# Substitutions in a minibinder against a DUF4145 domain-containing protein

A loop threonine, lying just ahead of the first turn of a helix, marked the binding site on the target, a DUF4145 domain-containing protein from Actinomycetes. The design facing it was a helical minibinder of 78 residues. All structures and outcomes here were computed predictions, and experiments might show something different.

Target sequence: MSLWTPPGAELGEFALPEPDPRMVKLRGGVDEHCQSCPLTYGRLKACAESWIITSTTPEGPATLLRTARGMFALGFYLYEQVSVACVQSIFAVEVALKQRLERGGSFNDLINIALDEGLVSAHVADIVKTGRVLRNRFVHEGRQPVWTFGMADEIIGASYRLVGELYPENEWSGSGSS

Starting binder sequence: SEEEQEELIEKLVELISTLEVYLGSDKLKDSKKARKFVRKKVKEAKKLMFKTGIKNSAYNEFFQEVIEELERLLKEYD

That threonine, target T148, lay against the binder's first helix, which also reached the target segment from K25 to S36. The binder's second and third helices touched the same segment around C34, while its fourth helix met target L134, V146, M151 and E154. Each mutant was made from the working design, meaning the best binder so far, and was compared with it.

Mutant 1. E20Q replaced a first-helix glutamate that hydrogen-bonded to target T148 and to the backbone of F149 and G150. The mutant ranked far worse than the starting design, and it could not be placed on the target with confidence. The first turn of a helix exposes backbone NH groups that suit a negative carboxylate, so neutral glutamine was probably a poor replacement despite its similar shape.

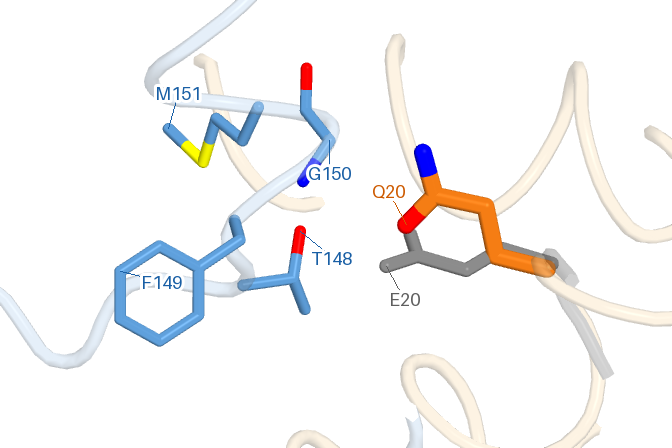
Binder substitution E20Q beside target T148, F149, G150 and M151, with the old side chain in gray, the new one in orange and target residues in blue. Dashes in these pictures mark polar contacts in a single prediction; the description keeps to bonds found in a majority of the models.

Mutant 2. S17L, S25M and K27N were made together. Binder S17 had touched target L26 and T148 and hydrogen-bonded to the R27 backbone, S25 had rested on target V30, and K27 had lain across target V30, E32 and C34. The combination came out far behind in the prediction, with no reliable binding arrangement. Leucine may have crowded the serine's site while removing its hydrogen bond, though the substitutions could not be judged separately.

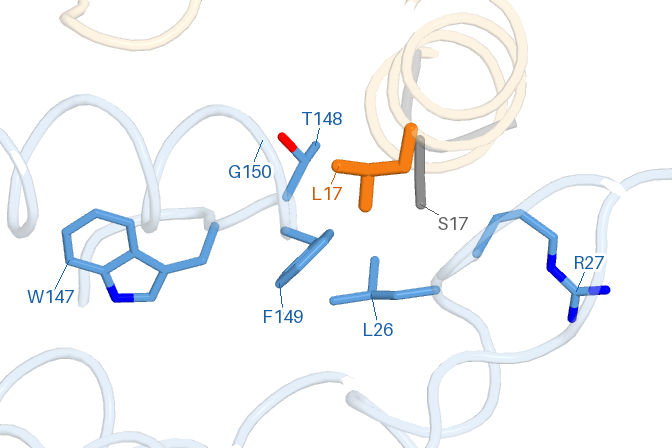
Binder substitution S17L near target L26, R27, W147 and T148.

Mutant 3. V13A trimmed a first-helix valine that sat against target V146. This was expected to enhance affinity, and the mutant became the working design. A13 only grazed target V146 and T148, but binder I9 and E10 now met V146, and binder E2 formed a salt bridge with target R143. The smaller side chain probably let the helix settle against the target loop, exchanging a local contact for a longer interface.

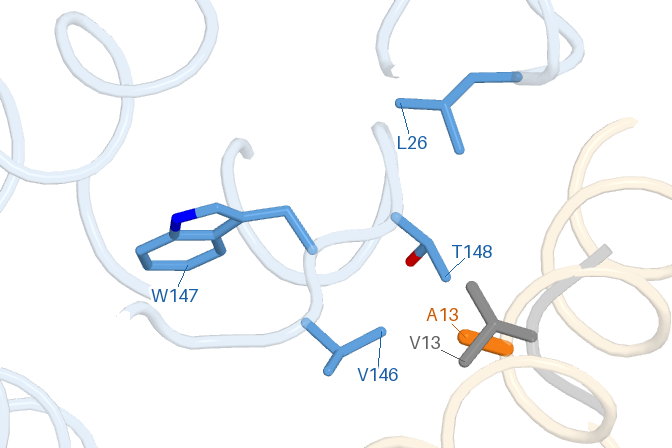
Binder substitution V13A with target L26, V146, W147 and T148.

Mutant 4. Y22F removed the hydroxyl from a first-helix tyrosine that leaned on target V30 and hydrogen-bonded to the C34 backbone. A large reduction in affinity was predicted, and the binder's position became uncertain. Phenylalanine keeps the ring, so the result suggested that this version of the binder relied on the hydrogen bond to stay in place.

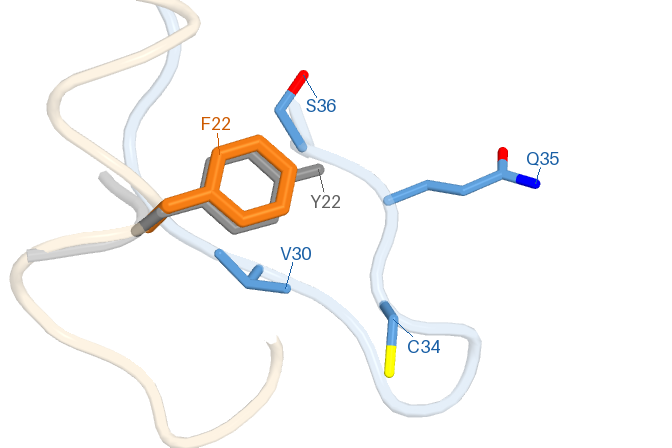
Binder substitution Y22F next to target V30, C34, Q35 and S36.

Mutant 5. F50K in the third helix accompanied Q64N and E65D in the fourth. Neither F50 nor Q64 had consistently touched the target, and E65 had sat near the like charge of target E154. This mutant ranked far worse and gave no dependable complex. The contacts did not explain why. Losing an aromatic residue and adding weaker helix formers may have unsettled the binder's own fold.

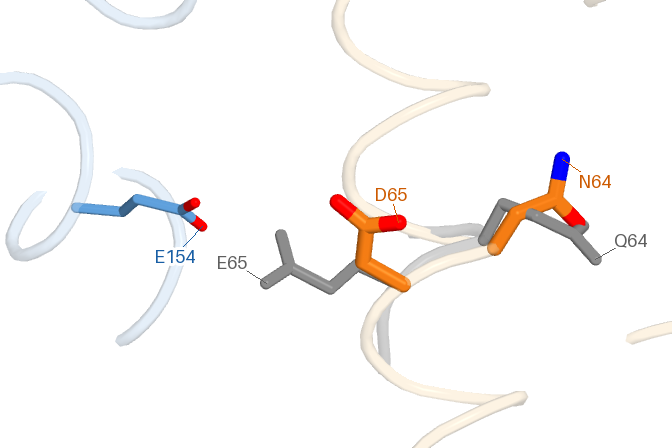
Binder substitutions E65D and Q64N with target E154.

Mutant 6. Y22E, Y59I and E61Q all altered hydrogen-bonding residues. Y22 had engaged target V30 and the C34 backbone. In the fourth helix, Y59 had bonded to the target V146 backbone while lying against V146 and M151, and E61 had touched and bonded to target T130. The prediction put the mutant far behind, without a convincing placement. Removing both tyrosines plausibly weakened separate parts of the interface at once, although E61Q could also have contributed.

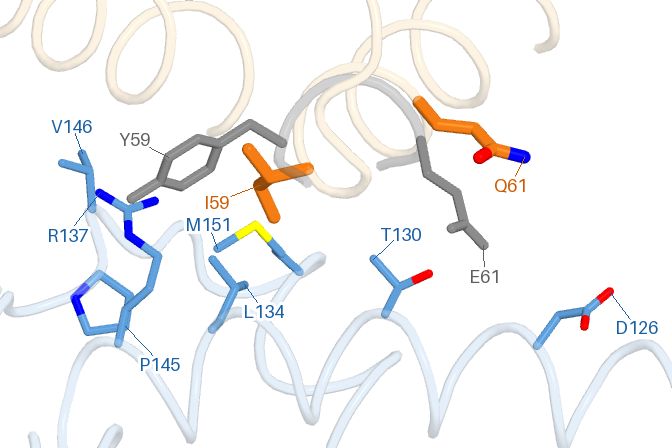
Binder substitutions Y59I and E61Q among target T130, L134, V146 and M151.

Mutant 7. E2H, V21P and A58I came next. E2 had paired with target R143, V21 had nestled against target R27 through V30 and S36, and A58 had touched target V133 and L134. Together they were expected to reduce affinity sharply, and no trustworthy pose emerged. Proline was the likeliest culprit, because it lacks the backbone NH that a helix needs, but it was never tested alone.

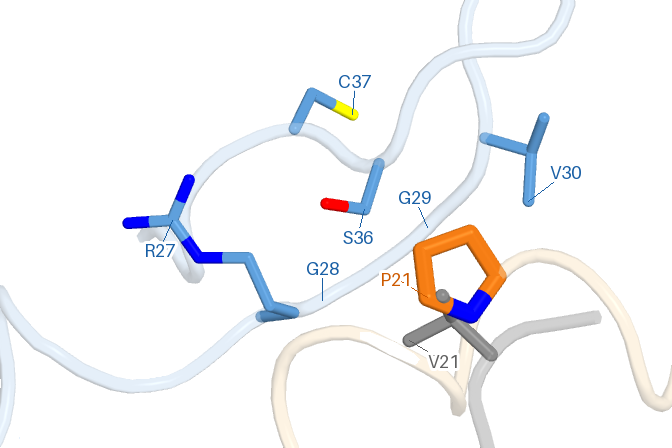
Binder substitution V21P beside target R27, G28, G29, V30 and S36.

Mutant 8. Y22F, Y59L and F62M changed aromatic residues across the interface. Y22 had contacted target V30 and C34, Y59 had contacted target V146 and M151, and F62 had covered target T130, M151, E154 and I155 from the fourth helix. The mutant ranked far worse, with its binding geometry unresolved. All the replacements were hydrophobic, but they presumably could not make up for the lost hydroxyls and the flat rings at positions 59 and 62.

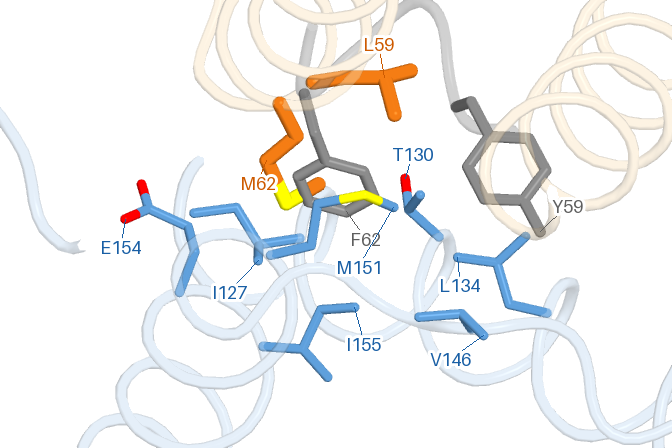
Binder substitutions F62M and Y59L with target T130, V146, M151, E154 and I155.

Mutant 9. Y59T shortened the residue that bonded to the target V146 backbone and rested on V146 and M151. It came out far behind in the prediction. T59 made no lasting contact and the binder shifted, parting its E2 from target R143, its E10 from target V146 and its I16 from target T148. Threonine also has a hydroxyl, but it was probably too short to do the tyrosine's job, and nothing else had changed to compensate.

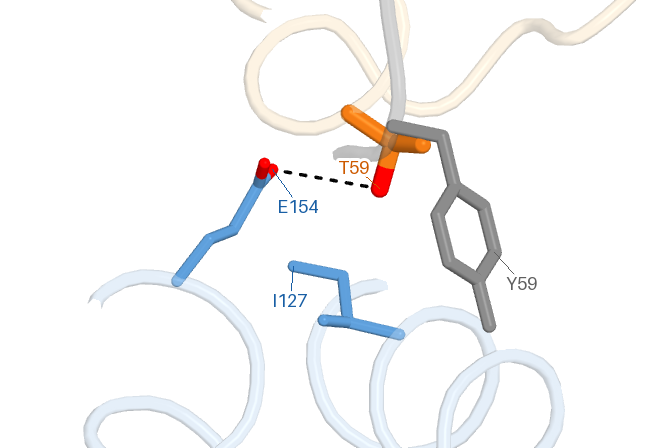
Binder substitution Y59T, drawn with target I127 and E154.

Mutant 10. A34N enlarged a third-helix alanine that lay against target C34. The substitution was expected to reduce affinity greatly. N34 did not keep that contact, binder Y22 lost its bond to the target C34 backbone, and binder S25 came away from target V30. A larger, polar side chain apparently did not fit where a methyl group had allowed a close approach.

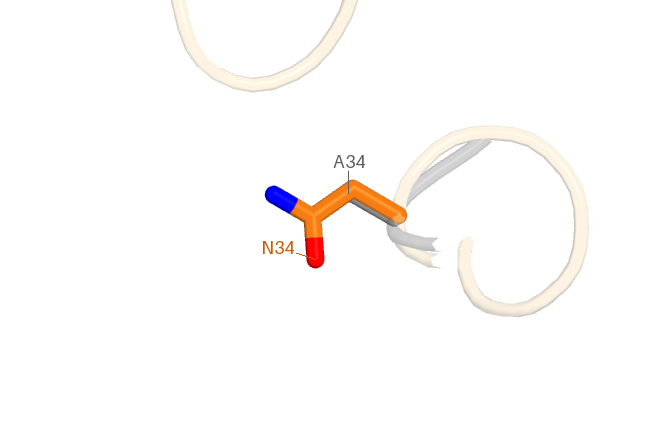
Close-up of binder substitution A34N.

Mutant 11. I9E put a charge in place of the first-helix isoleucine that touched target V146. The mutant ranked far worse, and the prediction could not settle on a complex. Valine offers a carboxylate neither a countercharge nor a side-chain hydrogen bond, so glutamate probably gained nothing there in return for shedding water.

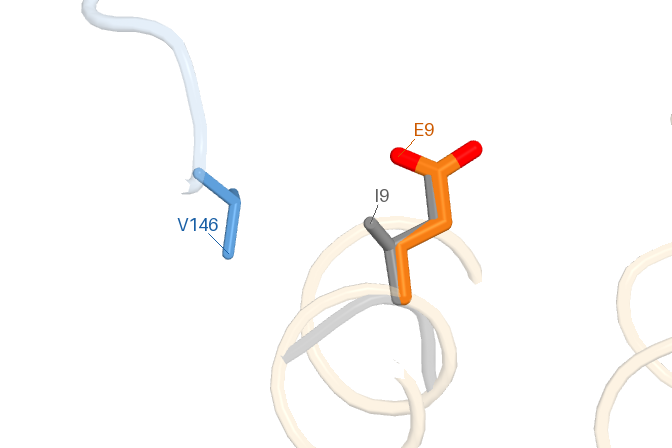
Binder substitution I9E beside target V146.

Mutant 12. E2L, S17T and E20K all fell in the first helix. E2 had paired with target R143, S17 had met target T148 and the R27 backbone, and E20 had bonded to target T148, F149 and G150. This set finished far behind in the prediction and had no credible placement. In keeping with E20Q, losing the carboxylate was a likely cause, since lysine is ill suited to backbone NH groups. The effects of the other substitutions remained unknown.

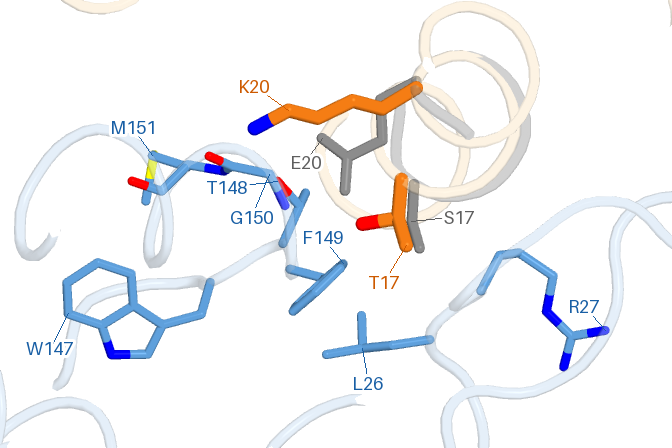
Binder substitutions E20K and S17T near target R27, T148, F149 and G150.

Mutant 13. I16L, K27R and E65D each preserved the residue's chemical class. I16 had touched target T148, K27 had lain on target V30 and C34, and E65 had been close to target E154. A steep reduction in affinity was predicted, with no well-defined pose. The contacts offered no clear explanation. E65D had also appeared in mutant 5, which made it a suspect without isolating it.

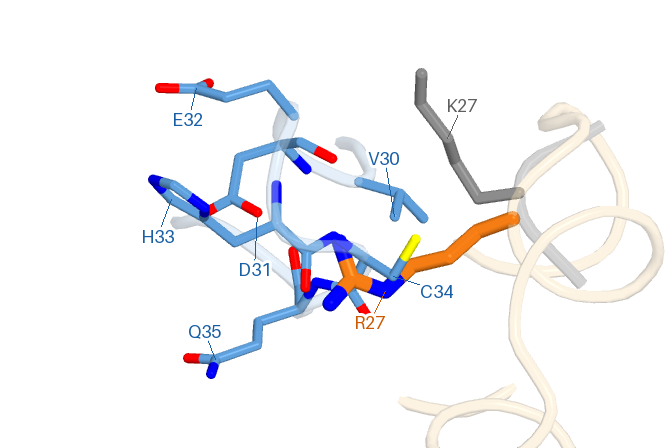
Binder substitution K27R alongside target V30, E32, H33 and C34.

Mutant 14. F62E replaced the ring that covered target T130, M151, E154 and I155 with an acid. It ranked far worse than the working design. E62 still reached target M151 and I155, but it brought a negative charge close to E154. Repulsion and a smaller nonpolar surface probably both played a part.

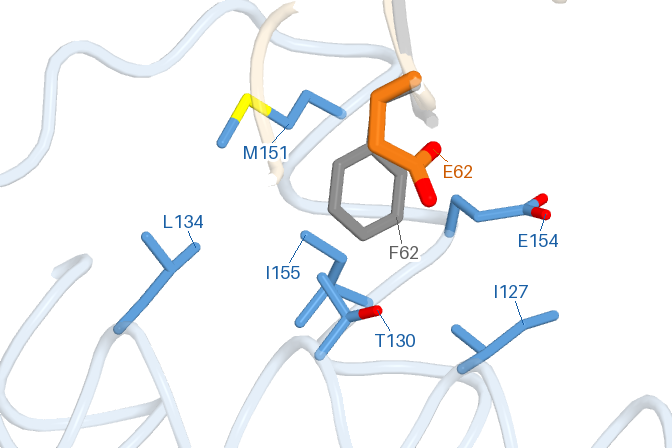
Binder substitution F62E among target T130, M151, E154 and I155.

Mutant 15. Y22F was combined with G24E and N56D. Y22 had touched target V30 and bonded to the C34 backbone, whereas G24 in the first helix and N56 in a loop had no regular target partner. The mutant came out ahead in the prediction, and all three substitutions joined V13A in the working design. F22 kept the contact with target V30 without the hydrogen bond, E24 found no stable partner, and D56 formed a salt bridge with target R137. Binder F62 gained target G150 and lost T130, while binder I16 and A58 left target T148 and L134, respectively. Since Y22F alone had fared badly, its companions presumably compensated, perhaps through the new salt bridge or a helix steadied by replacing glycine.

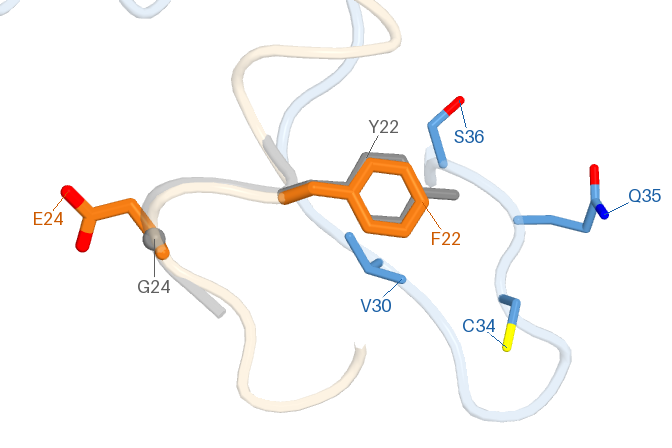
Binder substitutions Y22F and G24E with target V30, C34, Q35 and S36.

Mutant 16. A58Y, Y59T and E65R remodelled the fourth helix. A58 had only brushed target T130, Y59 had engaged target V146 and M151, and E65 had remained near target E154. The mutant ranked about the same, so the working design was kept. Y58 lay against target T130, M151 and I155 and hydrogen-bonded to E154, T59 touched target M151, and R65 made a salt bridge with target E154. Elsewhere, binder E14 paired with target K25, S17 traded target T148 for L26, and E20 lost its bond to target F149. The new ring and favorable charge pairs may have offset the removal of Y59, which had been costly by itself.

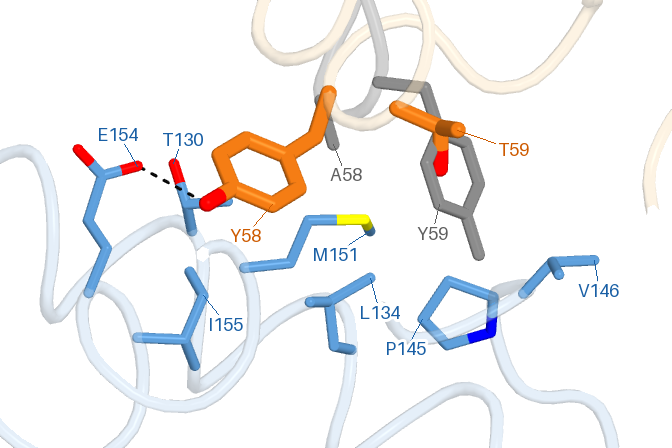
Binder substitutions Y59T and A58Y near target T130, V146, M151, E154 and I155.

Mutant 17. I9A cut back the isoleucine resting on target V146. This was expected to reduce affinity by a wide margin. A9 scarcely reached V146, binder E10 also lost that contact, and E20 lost its bond to the target F149 backbone. New contacts of binder I16 with target T148 and S17 with target L26 did not make up the difference, nor did a salt bridge from E24 to target R43. Taken with I9E, this suggested that position 9 needed nonpolar bulk.

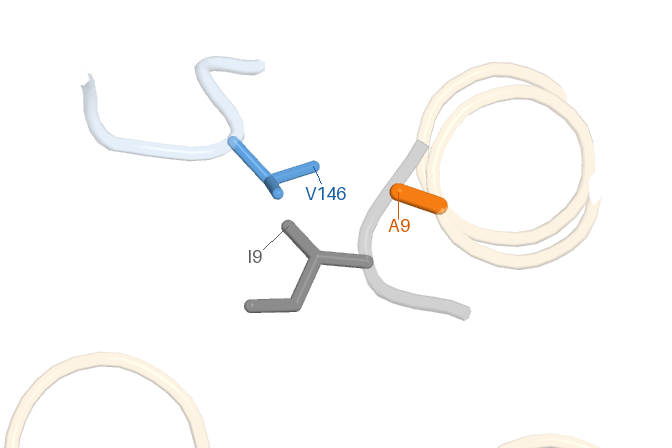
Binder substitution I9A with target V146.

Mutant 18. F37N changed a third-helix phenylalanine that had no persistent contact with the target. The mutant ranked far worse. N37 had no such contact either, yet the binder adopted a different pose. Direct contacts could not account for this, and the ring may instead have supported the packing of the binder's own helices.

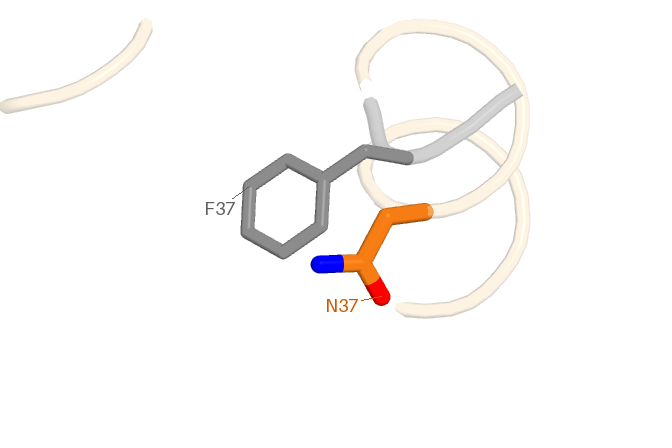
Close-up of binder substitution F37N.

The best design overall was mutant 15, which carried V13A, Y22F, G24E and N56D. It ranked better than the starting binder, and its interface was predicted with confidence.

Final binder sequence: SEEEQEELIEKLAELISTLEVFLESDKLKDSKKARKFVRKKVKEAKKLMFKTGIKDSAYNEFFQEVIEELERLLKEYD

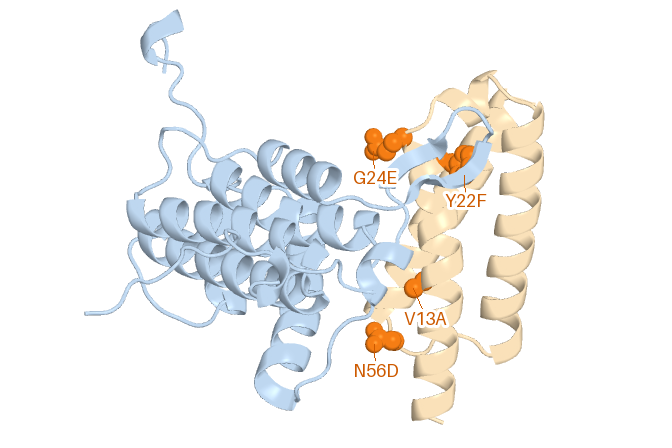
The whole final complex, with the target in pale blue, the binder in pale orange and the side chains that differ from the start as orange spheres.

Along the binder's first helix, the predictions favored a carboxylate at position 20, facing target T148 and the backbone of F149 and G150. Near target V146, they favored a bulky nonpolar residue at position 9 and a small one at 13. Binder S17, V21, F22, S25 and K27 lined the target stretch from R27 to S36, although positions 17, 21, 25 and 27 were never varied alone. Alanine suited binder position 34, against target C34.

On the fourth helix, the predictions favored tyrosine at 59, reaching target V146 and M151, and phenylalanine at 62, over target M151 and E154. An acid at loop position 56, paired with target R137, belonged to the best combination. The hydroxyl at binder position 22 and the ring at 59 could be given up only alongside other substitutions that appeared to compensate. The changes to avoid, by these predictions, were removing the charge at 20, shrinking or charging 9, putting a larger polar residue at 34, placing an acid at 62 beside target E154, and making F37 polar merely because it did not touch the target.